Shaping a nanobody against an archaeal HD domain protein

The starting design is a nanobody that sits across several helices and loops of its target, an HD domain-containing protein from Archaeoglobi. All structures and binding outcomes here are computed rather than measured.

Target sequence: MDVPEDVQRLWDKYKLDESVRRHCLTVARVAMKIAENIRKKGHEVDMDAVLKGALLHDIGRAITHDPFQHFIKSAEILRKEGVDEKIVRIAERHFSAGINAEEASKLGLIPKNYMPETLEEKIVSFADNLAMGVREGTFEEFMRRLEEIDRKNPEMRWLTERTRERARKMKEELERLSGLVF

Starting nanobody: DVQLVESGGGLVQPGGSLRLSCVASGFPLGLKLMGWVRQAPGKGLEWVSDIDVFGDTYYADSVKGRFAISRDNAKNTLYLQMNRLKPEDTAVYYCARHSIYDKYTGKIIVYIAGQGTQVTVSS

Predicted complex (target, then binder):
Amino acid sequence: MDVPEDVQRLWDKYKLDESVRRHCLTVARVAMKIAENIRKKGHEVDMDAVLKGALLHDIGRAITHDPFQHFIKSAEILRKEGVDEKIVRIAERHFSAGINAEEASKLGLIPKNYMPETLEEKIVSFADNLAMGVREGTFEEFMRRLEEIDRKNPEMRWLTERTRERARKMKEELERLSGLVF
Amino acid sequence: DVQLVESGGGLVQPGGSLRLSCVASGFPLGLKLMGWVRQAPGKGLEWVSDIDVFGDTYYADSVKGRFAISRDNAKNTLYLQMNRLKPEDTAVYYCARHSIYDKYTGKIIVYIAGQGTQVTVSS
Repeated sequence: MDVPEDVQRLWDKYKLDESVRRHCLTVARVAMKIAENIRKKGHEVDMDAVLKGALLHDIGRAITHDPFQHFIKSAEILRKEGVDEKIVRIAERHFSAGINAEEASKLGLIPKNYMPETLEEKIVSFADNLAMGVREGTFEEFMRRLEEIDRKNPEMRWLTERTRERARKMKEELERLSGLVF
Repeated sequence: DVQLVESGGGLVQPGGSLRLSCVASGFPLGLKLMGWVRQAPGKGLEWVSDIDVFGDTYYADSVKGRFAISRDNAKNTLYLQMNRLKPEDTAVYYCARHSIYDKYTGKIIVYIAGQGTQVTVSS
């Protein structure tokens, strides 16, 4: 997959780790497959936003290891760099299957809505959930990962239960629109 | 009130091992990004290791393969197993709750740290 020059420049500027770049490439491959199939079914999809949103979604990992901060930091970096707001929101709303304002407050985040809303936002959020590091996984593998998180961190179950419910709905929607099975 | 209390430091010969502990009070450490930072004499803070809420671990290149971060959420305690210690590891080690390690600038933002525990590796 060819990385657009503007994406490569940002990755280099922020010294994003090679492992994170490879993960972003995996997410982009999955997201573009979903987006292409949705487009073939006659729905409008902003393919440039999906590609760049997927490739840039984790740029905040250049400055934080906190999984509850990295999507916020991605959005901050991308806004500072003048990236199209559509792409910025894809990164801002990609984590898990979304975090609403109440959940953000409980997690000590700025209490705003981080739920994917546009088709492009949902595609990238869902593709990120399917990516198993640098390889394409399955929805079943994602659900097993959530179970492993619960086993290791039972105090997170209040959030992971919401993640499961949201992810199932997103799976159903994207299957209907794309004709793919996840 | 939020408090972090480190222990387990001491004097050790090169090649030796130490296990640091950090007891947190005032918050559940398993719900936060927690880590270790260190400060050698006359130097600034250096990031050592993080563990996130999902249990994923991260290490500075200088300690990869030698140090292992872990936690026990039931005891609200963070650990750092330090193996194959070198004189360069001599520092005060701080348990820290922090949200940002900025690889672009090299900055560490530490919101809360304890008083630290001295590790001295002496040949």

Numbering runs sequentially along each chain, with no antibody scheme, and mutations always belong to the binder. Binder F54 rests in a hydrophobic patch of target P67, F68, F95 and I149, flanked by binder D52 and V53. Binder L33, W47, D50 and Y58 surround target H65. Binder D56 and K103 form salt bridges with target R145 and D17 respectively, and binder Y104 leans on target K13 and Y14. Each round modifies the incumbent, the best design so far, and is judged against it.

Is F54D likely to make the binder stickier toward the target? No, it is predicted to be far less sticky, and F54 stays. The variant has no reliable pose. The original ring touches target P67, F68, F95 and I149, and a short, charged aspartate probably leaves that oily patch unfilled while being costly to bury.

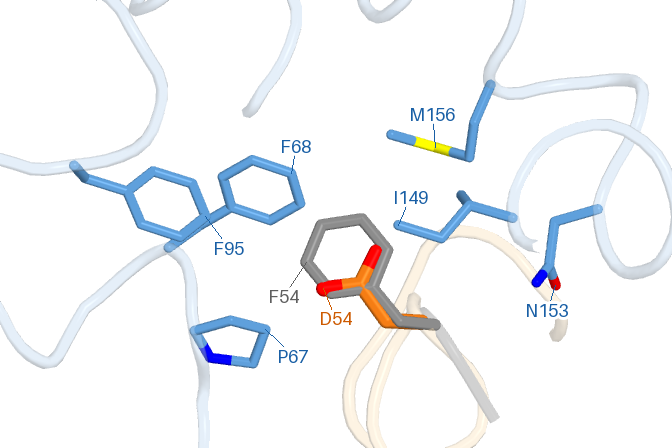
F54D is laid onto the earlier pose near target P67, F68, F95 and I149, with the old side chain gray, the new one orange and target residues blue. These views use one predicted model apiece and draw its polar contacts as dashes; the description keeps to bonds found in a majority of the models.

What happens to binding if we go with D50Q? It is predicted to be roughly unchanged, so D50 stays. Aspartate hydrogen-bonds to target H65, whereas glutamine only grazes it, and the bond from binder R71 to target N153 also disappears. Neither bond seems essential here.

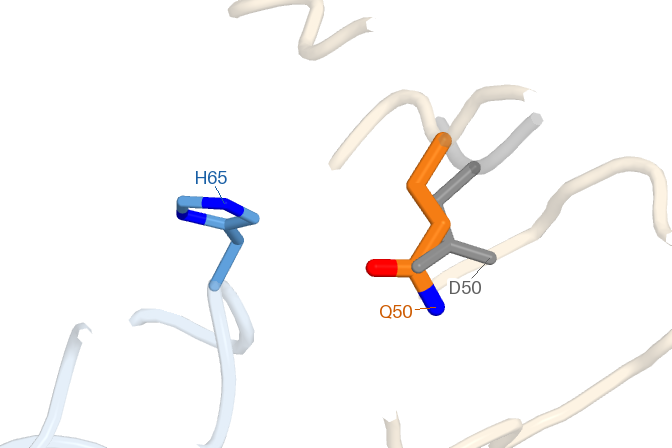
D50Q is shown beside target H65.

Does V53L favour or disfavour binding? In the model it does neither, and V53 stays. Leucine keeps the contact with target F68 and the backbone hydrogen bond to target N153, and also reaches target P67 and M156. Binder R71 loses its bond to target N153. There appears to be room for a slightly larger hydrophobic side chain, but no net reward.

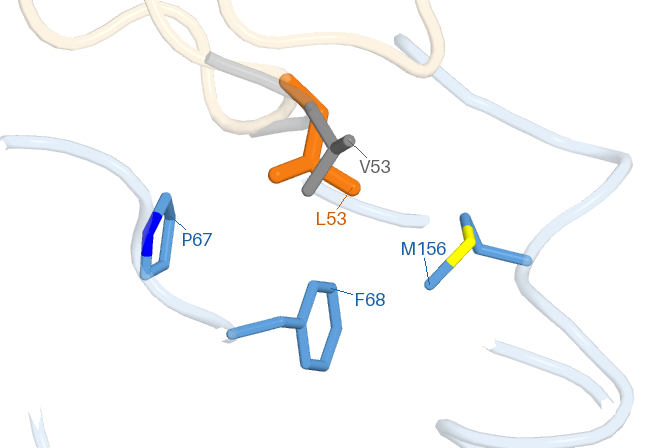
V53L is shown with target P67, F68 and M156.

Is binding preserved, improved or reduced following L33Q+V53T+Y58T? Predicted binding is reduced, and the set is dropped. In the incumbent, L33 lies against target H65 and D66, V53 against target F68, and Y58 against target H65. The variant cannot be placed with confidence. Losing nonpolar surface at three sites may be the cause, but no single mutation can be blamed.

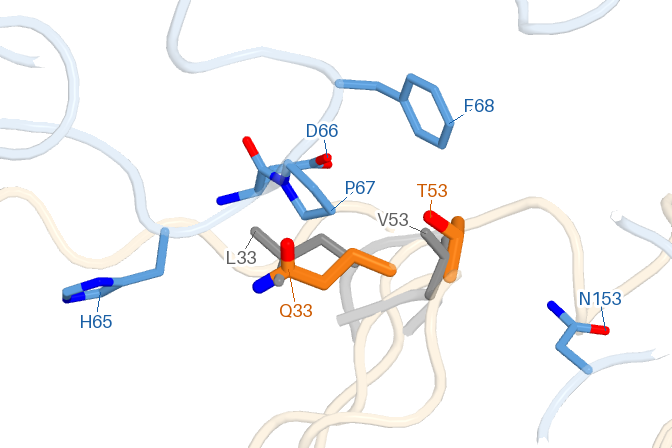
V53T and L33Q appear near target H65, D66, F68 and N153.

Is L33I+Y101K+Y104W likely to make the binder stickier? No, it is expected to be less sticky, and the incumbent stands. With no dependable pose, only the old contacts are known: L33 meets target H65 and D66, Y101 shares a backbone hydrogen bond with target I63, and Y104 meets target K13 and Y14. Altered branching, added charge or a bigger ring could each disturb that fit.

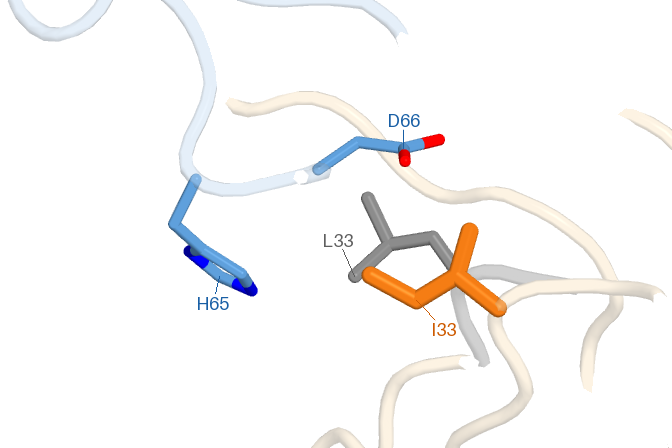
L33I is shown beside target H65 and D66.

What happens to binding with P28K+L31M+Y101P? It is predicted to improve, and this becomes the incumbent. Where proline had no steady contact, K28 forms a salt bridge with target E155. M31 keeps leucine's contact with target M156 but not with E155, and P101 gives up the backbone bond to target I63. Binder G30 gains a backbone bond to target N153 as binder R71 loses its bond there. Binder D102 also leaves target I63, and binder K103 loses its backbone bond to target A62. The new charge pair is a plausible source of the gain, though this round does not isolate it.

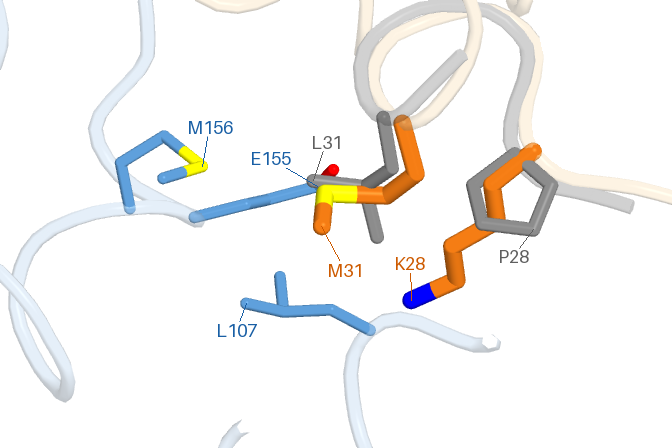
L31M and P28K appear with target L107, E155 and M156.

Does K28N+Y58H+I100F favour or disfavour binding? It is computed to do neither, and is not kept. N28 trades the salt bridge to target E155 for a hydrogen bond. H58 stays against target H65 and adds a hydrogen bond, while F100 adds target A62 to isoleucine's contacts with target I63, T64 and H65. Binder D50, D102 and Y104 gain packing too. Gains and losses may cancel, so a busier interface need not be a better one.

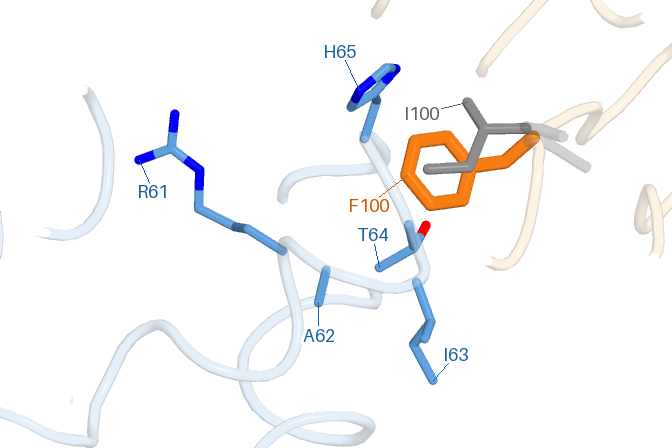
I100F is shown along target residues R61 to H65.

Is binding preserved, improved or reduced following D50L+D52T+V53W? It is greatly reduced in the prediction, and the set is discarded. No trustworthy pose emerges. Leucine cannot make D50's hydrogen bond to target H65, threonine changes the shape facing target P67, and tryptophan may crowd the space valine occupies by target F68 and M156. Since D50Q gave up that hydrogen bond harmlessly, its loss alone is an unlikely explanation.

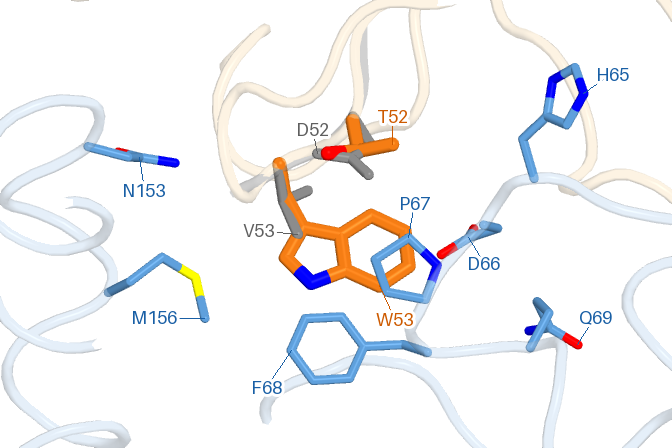
V53W and D52T are laid onto the earlier pose near target P67, F68, N153 and M156.

Is G30S likely to make the binder stickier? No, predicted binding is about the same, and G30 stays. Serine retains the backbone bond to target N153 and adds a hydrogen bond to target E155. The new bond may do little more than replace bonds to water.

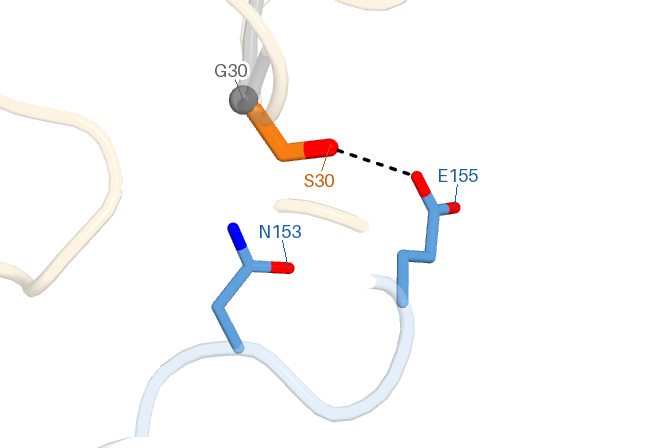
G30S is shown with target N153 and E155.

What happens to binding if we go with I100G? It is predicted to improve greatly, giving a new incumbent. Isoleucine lay against target I63, T64 and H65, while glycine only brushes I63 and H65. Other binder residues gain, however: S99 makes a backbone hydrogen bond to target T64, and D50 and P101 settle against target H65. Glycine's flexibility or lack of bulk probably lets the binder's loop fit the target more closely.

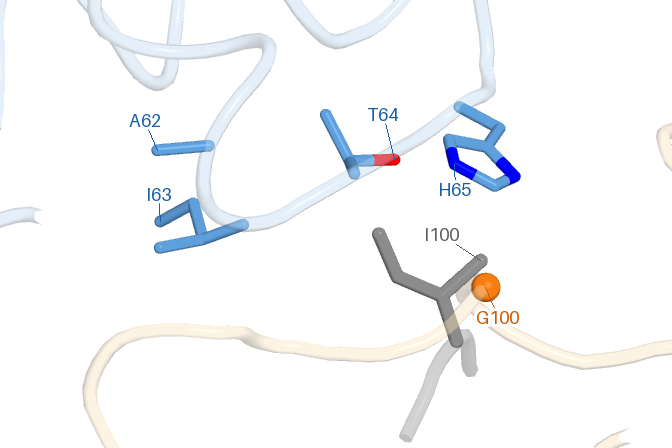
I100G appears beside target A62, I63, T64 and H65.

Does P101I favour or disfavour binding? It disfavours binding in the model, so P101 stays. Proline now sits against target H65, whereas isoleucine merely skims target A62 through H65. The proline ring may hold the loop in a useful shape next to the flexible glycine.

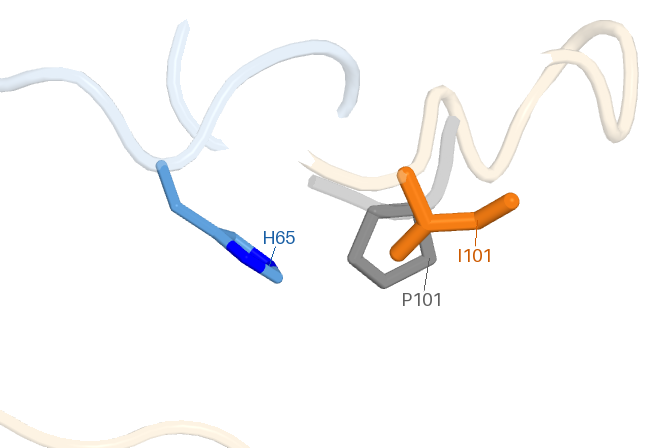
P101I is shown beside target H65.

Is binding preserved, improved or reduced following F54I+S99Y+D102W? Computed binding is sharply reduced, and none of these is kept. I54 still touches target P67 and I149 but loses target F68 and F95. Y99 keeps the backbone bond to target T64 and reaches target Q69, and W102 touches target H65 as well as I63, which the incumbent's D102 has regained. Binder K103 loses its restored backbone bond to target A62, and binder Y104 leaves target K13. An underfilled hydrophobic patch would agree with the F54D result, but the bulkier loop may also contribute.

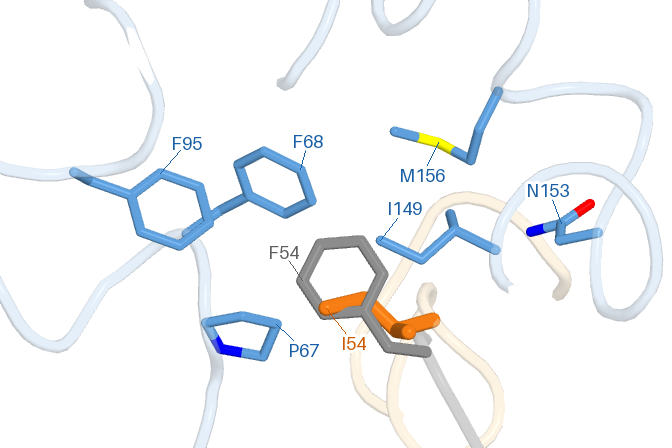
F54I is shown among target P67, F68, F95 and I149.

Is K107R likely to make the binder stickier? No, it is expected to leave binding roughly unchanged, and K107 stays. Both side chains are positive, and neither makes lasting contact with the target.

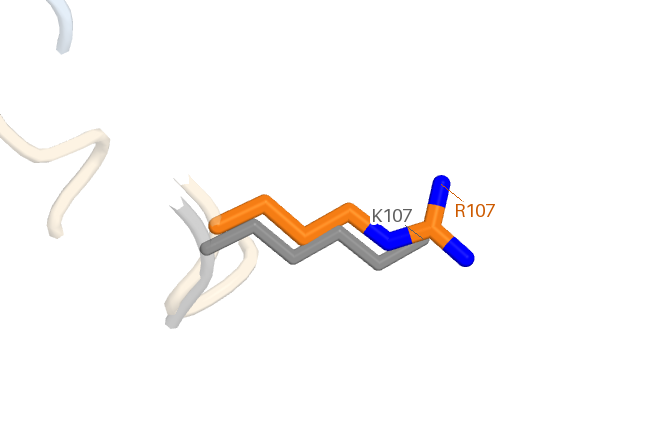
K107R is shown with no target residue close enough to draw.

What happens to binding with G100A? It is predicted to get much weaker, so G100 stays. Alanine presses on target I63, which glycine hardly touched, and binder K103 and Y104 pick up target K15. But binder S99 loses its bond to target T64, and binder D50 and P101 lose their packing with target H65. These are exactly the contacts that arrived with glycine, suggesting that even a methyl group obstructs that loop arrangement.

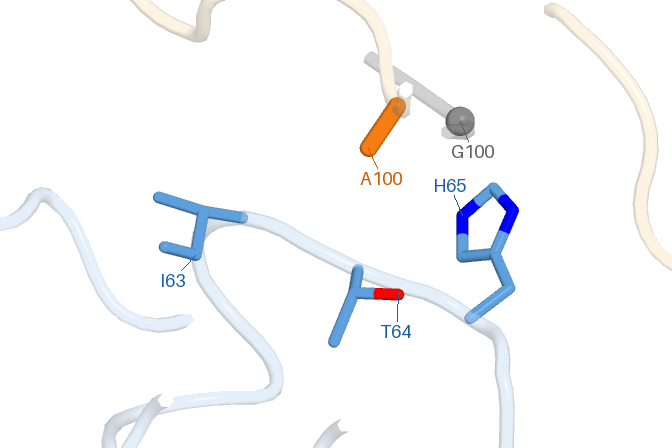
G100A appears with target I63, T64 and H65.

Does G30S+Y58V+D102S favour or disfavour binding? It favours predicted binding, and all three are carried forward. The incumbent's G30 only grazes target N153, whereas S30 makes a backbone bond to it and hydrogen-bonds to target E155. V58 largely gives up tyrosine's contact with target H65, S102 keeps the contact with target I63, and binder F54 gains target M156. Removing a charge beside that hydrophobic isoleucine may help. G30S alone was neutral in an earlier design, and the credit here cannot be assigned.

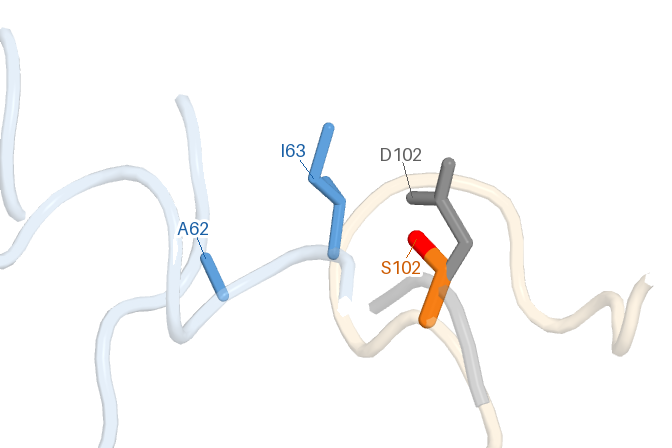
D102S is shown beside target A62 and I63.

Is binding preserved, improved or reduced following L33D+D52E+Y104H? Modelled binding is greatly reduced, and the incumbent holds. The variant's placement is uncertain. Aspartate puts a negative charge where L33 touched target H65 and D66, possibly repelling the latter. Glutamate lengthens the side chain by target P67, and histidine offers a smaller ring to target K13, Y14 and I63. Any of these could contribute.

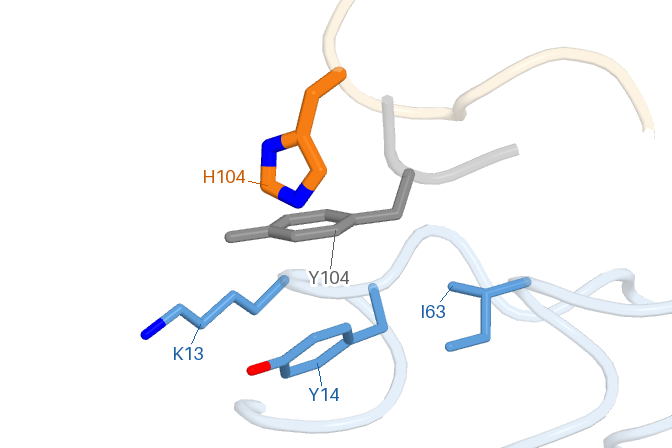
Y104H is laid onto the earlier pose near target K13, Y14 and I63.

Is I109E likely to make the binder stickier? No, the prediction is about the same, and I109 stays. Neither residue steadily touches the target, which probably explains why so large a chemical change matters so little.

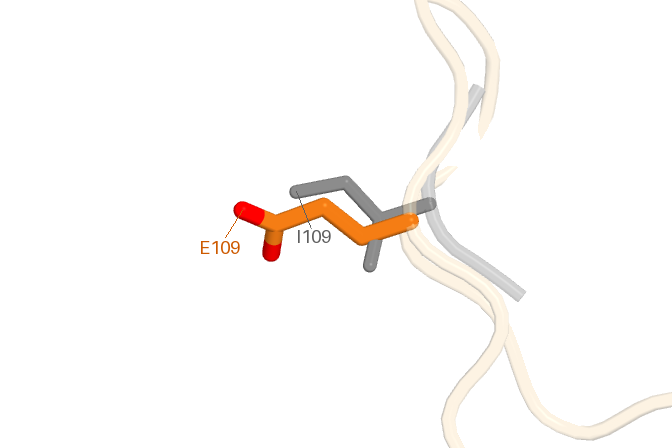
I109E is shown with no target residue near enough to include.

The best design overall carries P28K+G30S+L31M+Y58V+I100G+Y101P+D102S. It has a confidently modelled interface and is predicted to bind far better than the start.

Final sequence: DVQLVESGGGLVQPGGSLRLSCVASGFKLSMKLMGWVRQAPGKGLEWVSDIDVFGDTVYADSVKGRFAISRDNAKNTLYLQMNRLKPEDTAVYYCARHSGPSKYTGKIIVYIAGQGTQVTVSS

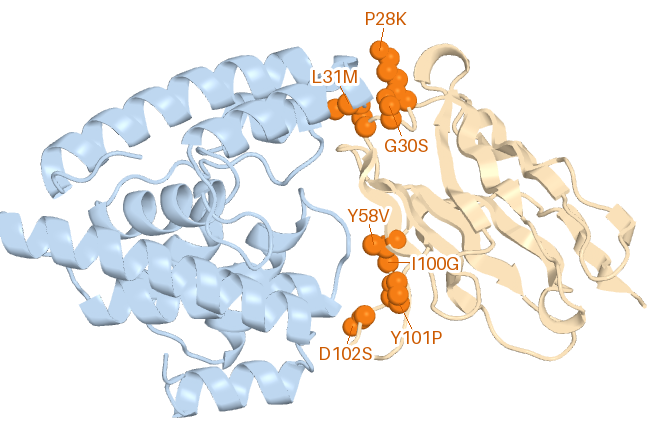
The final complex shows the target in pale blue and the binder in pale orange, with side chains that differ from the start as orange spheres.

The predictions favour a binder that fills the target's hydrophobic patch around P67, F95 and I149 with phenylalanine at 54, beside a modest hydrophobic residue, valine or leucine, at 53. Along target A62 to H65, they favour glycine at binder position 100 and proline at 101, apparently for a close backbone fit. Single mutations support each of these preferences.

The favoured design also keeps binder L33, W47 and D50 around target H65, and binder Y104 against target K13 and Y14. It pairs binder K28, D56 and K103 with target E155, R145 and D17 respectively, and has small polar serines at 30 and 102, though the separate value of these features is less certain. The predictions argue against aspartate at 54 and even alanine at 100, and more tentatively against polar residues at 33 or tryptophan at 53. They suggest little to gain at binder positions 107 and 109, which lie off the interface.